Engineer: The target is a Nocardia WXG100 family type VII secretion target: MTQPIEVDPTKLENAGHHLLSVKDKMDGIVGKLKNAVGHAGTETWGNDKFGKGFADGEDGYTKSRTELLAGADETVKSLQQFGQGMVDAAATVRKADTPGA

The starting minibinder is: SLAEILSVLEEAFEEMLSLIEGEMEALERILLGDDKKKKKKKKKDKDKKKKKKAKPEKKILQKIMRKLEKTFKKARRPFKKLFKKL

Analyst: All structures and outcomes here are computed predictions, not laboratory measurements.

Engineer: Take the binder substitutions Glu23 to Asp, Phe79 to Asn and Leu82 to Ile. On the target, Glu23 hydrogen-bonds to His18 and pairs with Lys25, Phe79 has no stable partner, and Leu82 meets Phe54 and Tyr61.

Analyst: Predicted affinity falls. The mutant cannot be placed reliably on the target, so the cause is unclear.

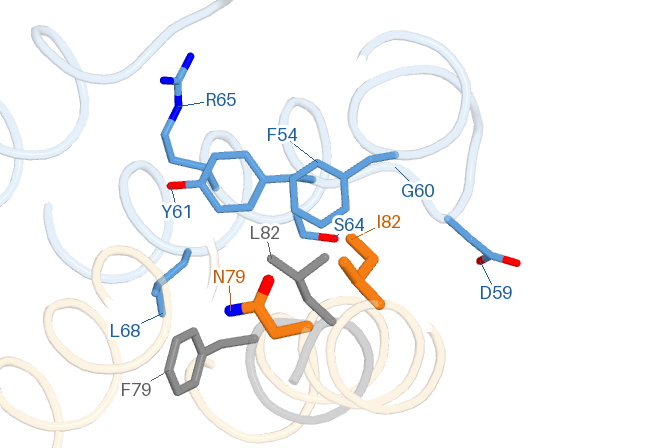
Binder Leu82 to Ile and Phe79 to Asn near target Phe54, Tyr61 and Leu68, with old side chains gray, new ones orange and target residues blue. Each close-up shows one of several predicted models, with close polar atoms joined by dashes; the text follows the consensus of the predictions, so the two can differ.

Engineer: What about Ile30 to Asn, Leu68 to Trp and Pro78 to His? They touch target Asn14, Ala15 and His18; Leu79; and Ser64 and Glu67, respectively.

Analyst: The modelled interface holds level. The binder shifts: its Trp68 meets target Ala72 and its His78 hydrogen-bonds to target Ser64, but its Glu23 loses the salt bridge. Gains may offset losses.

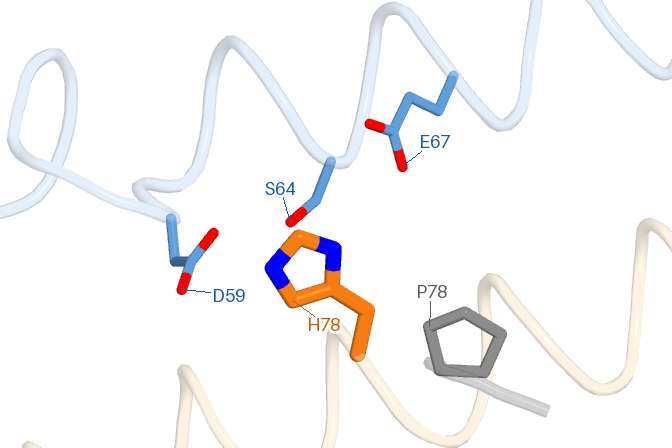
Pro78 to His near target Asp59, Ser64 and Glu67, with the old binder overlaid on the new pose.

Engineer: And Leu2 to Val, Phe72 to Met and Leu82 to Gln? Both leucines contact target Phe54, while Phe72 grazes target Thr75.

Analyst: That is predicted to be harmless. Val2 adds target Trp45, perhaps compensating for Gln82's looser fit, and Met72 stays marginal.

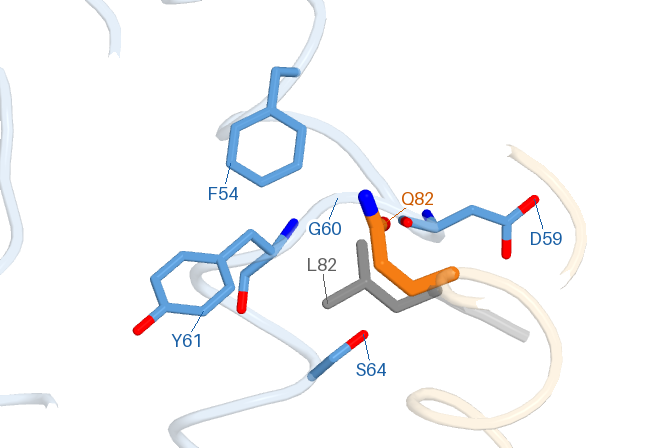
Leu82 to Gln near target Phe54 and Tyr61.

Engineer: Consider Leu9 to Met, Thr71 to Pro and Phe72 to Leu. Leu9 lies against target Leu33 and Val37, and Thr71 against target Glu74 and Thr75.

Analyst: Predicted affinity rises, making this the baseline. Met9 extends to target Tyr61, Arg65 and Leu68, Pro71 sits against target Gly71, and Leu72 meets target Ala72. Methionine's flexible reach plausibly helps, though no substitution is isolated.

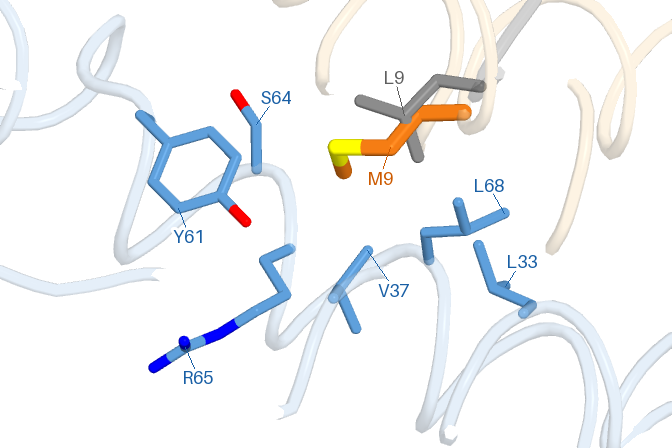
Leu9 to Met near target Leu33, Val37, Tyr61 and Leu68.

Engineer: How about Ile5 to Glu, where isoleucine touches target Ala40, Thr44 and Tyr61?

Analyst: The modelled interface deteriorates. Glu5 hydrogen-bonds to target Tyr61 and the Ala40 backbone and forms a salt bridge with Arg65. Those bonds probably cannot repay stripping water from a charge in this largely nonpolar site.

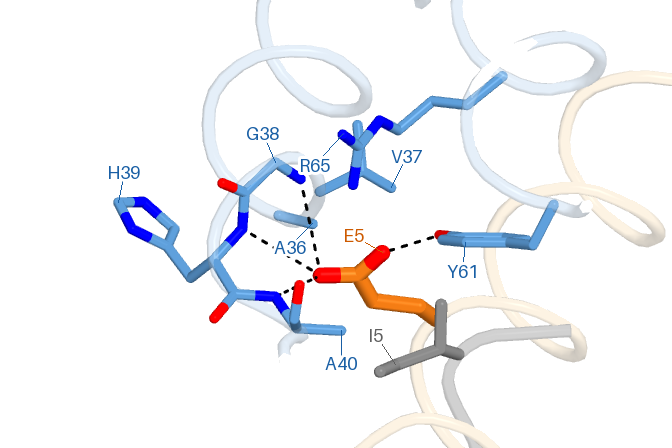
Ile5 to Glu near target Ala40, Tyr61 and Arg65.

Engineer: And Phe13 to Lys, Ile30 to Ser and Phe79 to Tyr? Phe13 contacts target Leu68, Ile30 covers target Ala15 and His18, and Phe79 brushes target Ser64.

Analyst: Predicted affinity hardly moves. Lys13 keeps that contact, Tyr79 remains peripheral and Ser30 disengages, suggesting that Ile30 is dispensable.

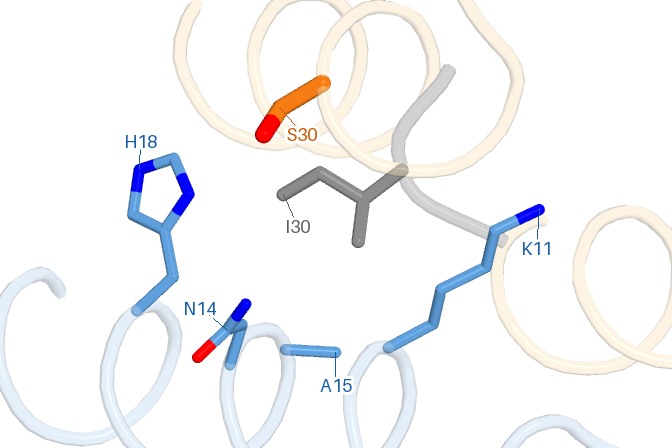
Ile30 to Ser near target Ala15 and His18.

Engineer: What of Phe13 to Leu, Asp35 to Glu and Leu72 to Val? Their target partners are Leu68, Lys11 (faintly) and Ala72.

Analyst: They are predicted to be harmless. Leu13 retains its partner, Glu35 has none, and Val72 loosens. Position 13 apparently needs no ring.

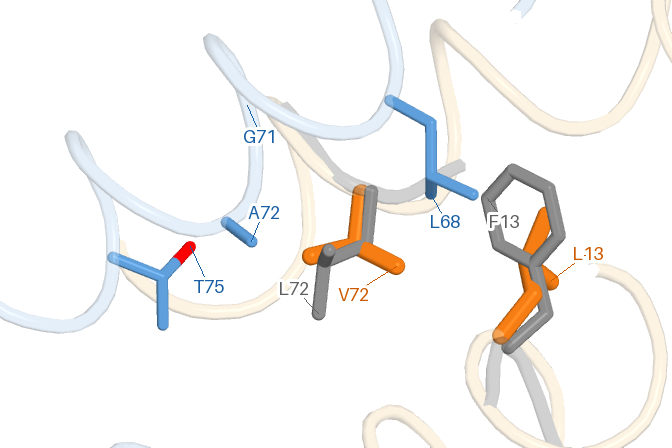
Leu72 to Val and Phe13 to Leu near target Leu68 and Ala72.

Engineer: Take Leu2 to Ile, Glu57 to Lys and Leu82 to Ala. On the target, Leu2 touches Thr44, Trp45, Phe50 and Phe54; Glu57 touches Ile5; and Leu82 touches Phe54, Gly60 and Tyr61.

Analyst: Predicted affinity drops. Lys57 hydrogen-bonds to the backbone of target Glu6, but Ile2 loses target Thr44 and Phe50, and Ala82 only skims its site. Thinner coverage of the aromatic rings may be responsible.

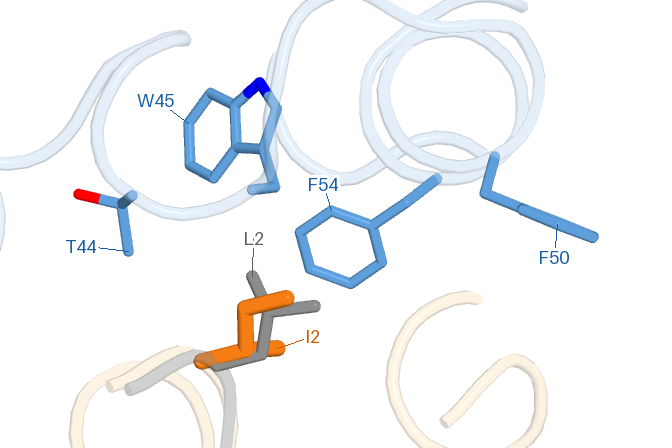
Leu2 to Ile near target Trp45, Phe50 and Phe54.

Engineer: What about Ile5 to Phe, at the site formed by target Ala40, Thr44 and Tyr61?

Analyst: The modelled interface is essentially unchanged. Phe5 adds target Ala36 and Val37, while binder Val8 and Met9 lose contacts. The ring seems to fit at its neighbors' expense.

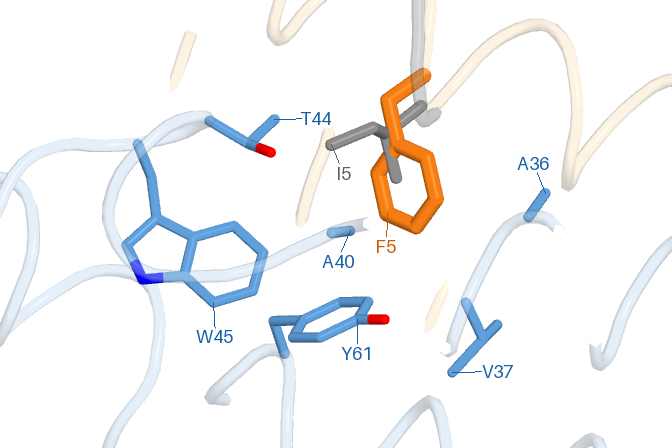
Ile5 to Phe near target Ala36, Val37 and Tyr61.

Engineer: And Leu31 to Ala, Pro56 to Gln and Lys81 to Arg? Leu31 rests against target Leu12 and Ala15, Pro56 grazes target Ile5, and Lys81 pairs with target Asp59.

Analyst: The combination is predicted to be harmful. Arg81 keeps the salt bridge, Gln56 has no steady partner, and Ala31 leaves its nonpolar patch. That lost cover is a plausible cause.

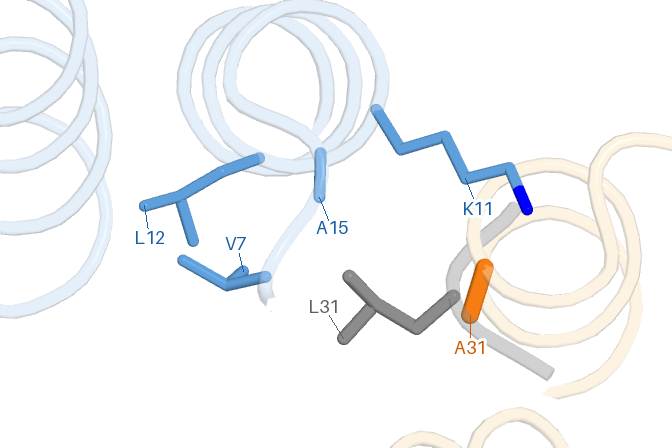
Leu31 to Ala near target Leu12 and Ala15.

Engineer: Consider Ile20 to Phe, Asp35 to Trp and Phe79 to Tyr. Ile20 contacts target Met26, while the others brush target Lys11 and Ser64.

Analyst: Down goes predicted affinity. Neither Phe20 nor Trp35 holds a contact, and Tyr79, tolerated earlier, stays marginal. The ring at 20 may fit poorly beside target Met26.

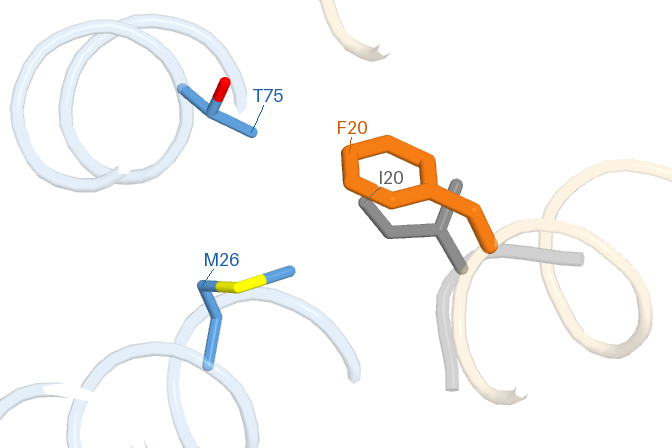
Ile20 to Phe near target Met26 and Thr75.

Engineer: How about Ala12 to Val, Glu23 to Asp and Ile64 to Val? Their target partners are Leu33; His18, Val22 and Lys25; and Phe82.

Analyst: The modelled interface deteriorates. Both valines keep their partners, and Asp23 still hydrogen-bonds to target His18 but loses Lys25. Aspartate may be too short to bridge both, though it never appears alone.

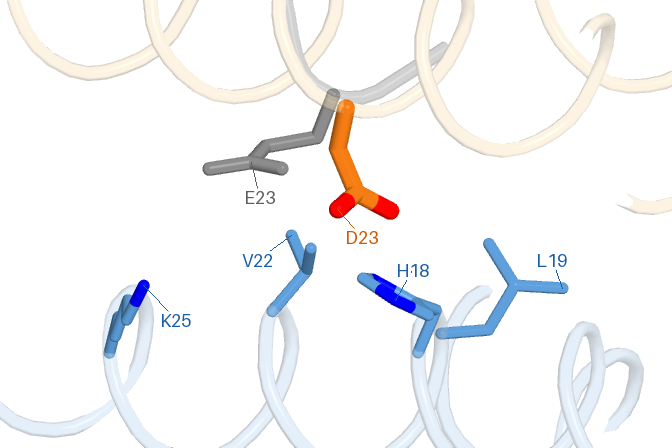
Glu23 to Asp near target His18 and Lys25.

Engineer: And Glu15 to Ala, Lys40 to Glu and Ile64 to Leu? Glu15 touches target Ile29, Lys40 nothing consistently, and Ile64 target Phe82.

Analyst: Predicted affinity stays level. Ala15 loosens, Glu40 remains unengaged, and Leu64 keeps the aromatic contact, so either isomer seems adequate.

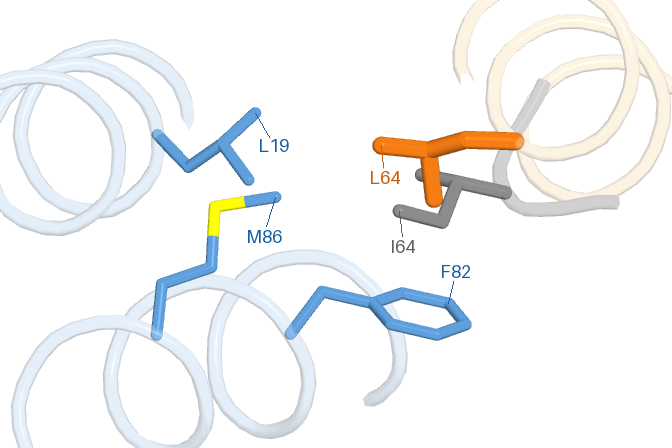
Ile64 to Leu near target Phe82 and Met86.

Engineer: What of Leu2 to Phe, among target Thr44, Trp45, Phe50 and Phe54?

Analyst: It is predicted to be harmless. Phe2 has the same partners, suggesting that leucine already covers this cluster sufficiently.

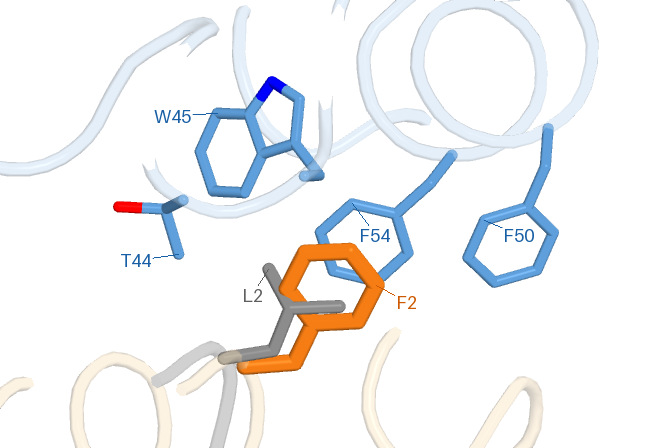
Leu2 to Phe near target Trp45, Phe50 and Phe54.

Engineer: Take Ile5 to Met, Phe13 to Ile and Leu27 to Val. On the target, these meet Ala40, Thr44 and Tyr61; Leu68; and Ala15, His18 and Leu19.

Analyst: Predicted affinity rises sharply, and this becomes the baseline. Met5 trades target Thr44 for Val37, Ile13 keeps its partner, and Val27 gives up target Ala15. Binder Leu6 and Leu86 gain target Tyr61 and Phe54, respectively. The helices may seat better, but the credit cannot be divided.

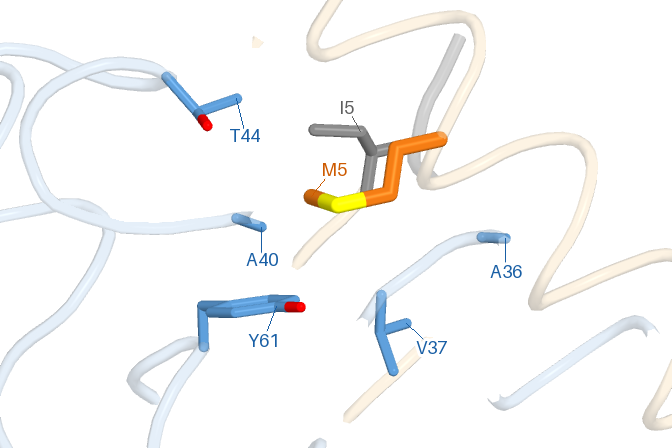
Ile5 to Met near target Val37, Ala40 and Tyr61.

Engineer: And Met9 to Lys, Pro78 to Phe and Leu82 to Ala? Met9 spans target Leu33 to Leu68, Pro78 grazes target Ser64, and Leu82 covers target Phe54, Gly60 and Tyr61.

Analyst: The modelled interface deteriorates badly. The binder shifts, with Lys9 keeping only target Val37 and Tyr61, Phe78 lying against target Lys63, Ser64 and Glu67, and Ala82 nearly detached. A charge in a nonpolar site and lost bulk could both contribute.

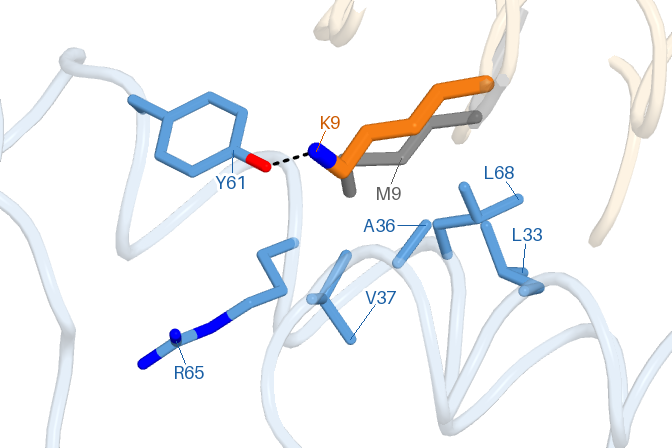
Met9 to Lys near target Leu33, Val37, Tyr61 and Leu68.

Engineer: What about Met5 to Leu, beside target Val37, Ala40 and Tyr61?

Analyst: It is predicted to be helpful and joins the baseline. The partners are unchanged, so contacts do not explain it. Leucine may lose less freedom on binding.

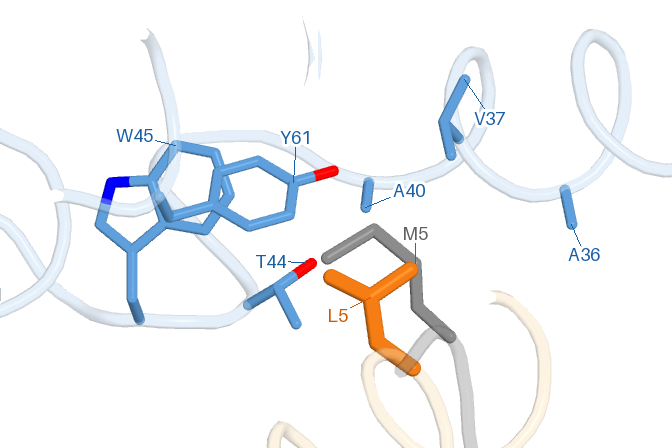
Met5 to Leu near target Val37, Ala40 and Tyr61.

Engineer: And Pro71 to Tyr, where proline sits against target Gly71 and Glu74?

Analyst: Predicted affinity falls steeply. Tyr71 finds no lasting contact, and binder Lys67 and Leu68 lose interactions with target Phe82 and Thr75. Glycine lets a helix approach closely, probably leaving too little room for tyrosine.

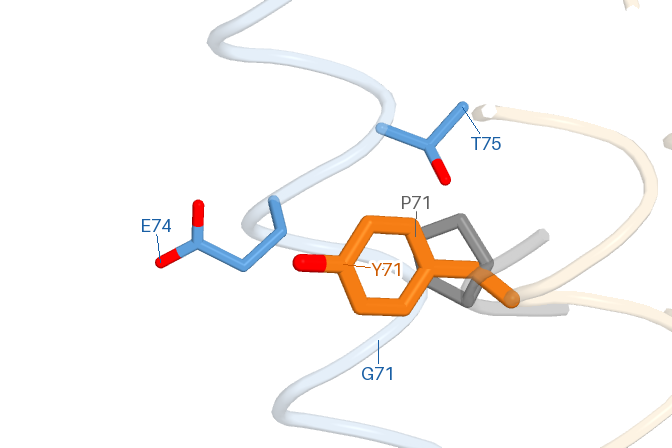
Pro71 to Tyr near target Gly71, Glu74 and Thr75.

Engineer: Which design is best overall?

Analyst: The one carrying Leu5, Met9, Ile13, Val27, Pro71 and Leu72, whose predicted affinity far exceeds the start's: SLAELLSVMEEAIEEMLSLIEGEMEAVERILLGDDKKKKKKKKKDKDKKKKKKAKPEKKILQKIMRKLEKPLKKARRPFKKLFKKL

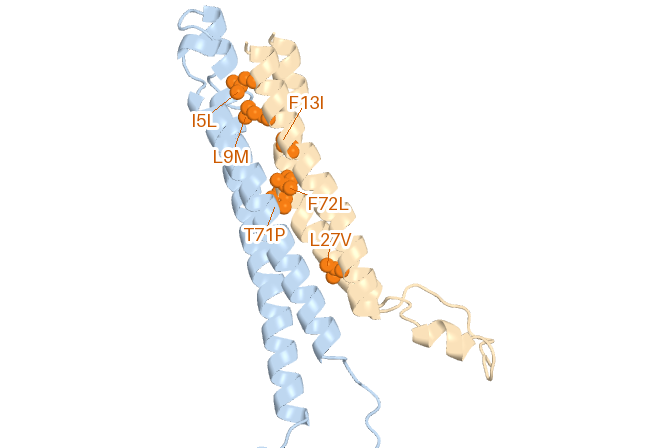
The final complex, target pale blue and binder pale orange, with changed side chains as orange spheres.

Engineer: What does this target want from a binder?

Analyst: The predictions favor a long nonpolar face. That means leucine or phenylalanine at binder position 2 against target Trp45, Phe50 and Phe54, leucine at 5 beside target Val37 and Tyr61, and methionine at 9 reaching target Leu33 and Leu68. Position 71 appears to need a compact residue opposite target Gly71.

Evidence from combined substitutions also supports keeping binder Ile20 against target Met26, Leu31 against target Leu12, and Glu23 between target His18 and Lys25. Positions 13 and 30 are forgiving. The predictions argue against glutamate at 5 and tyrosine at 71 and, less certainly, lysine at 9, aspartate at 23 and alanine at 31 or 82.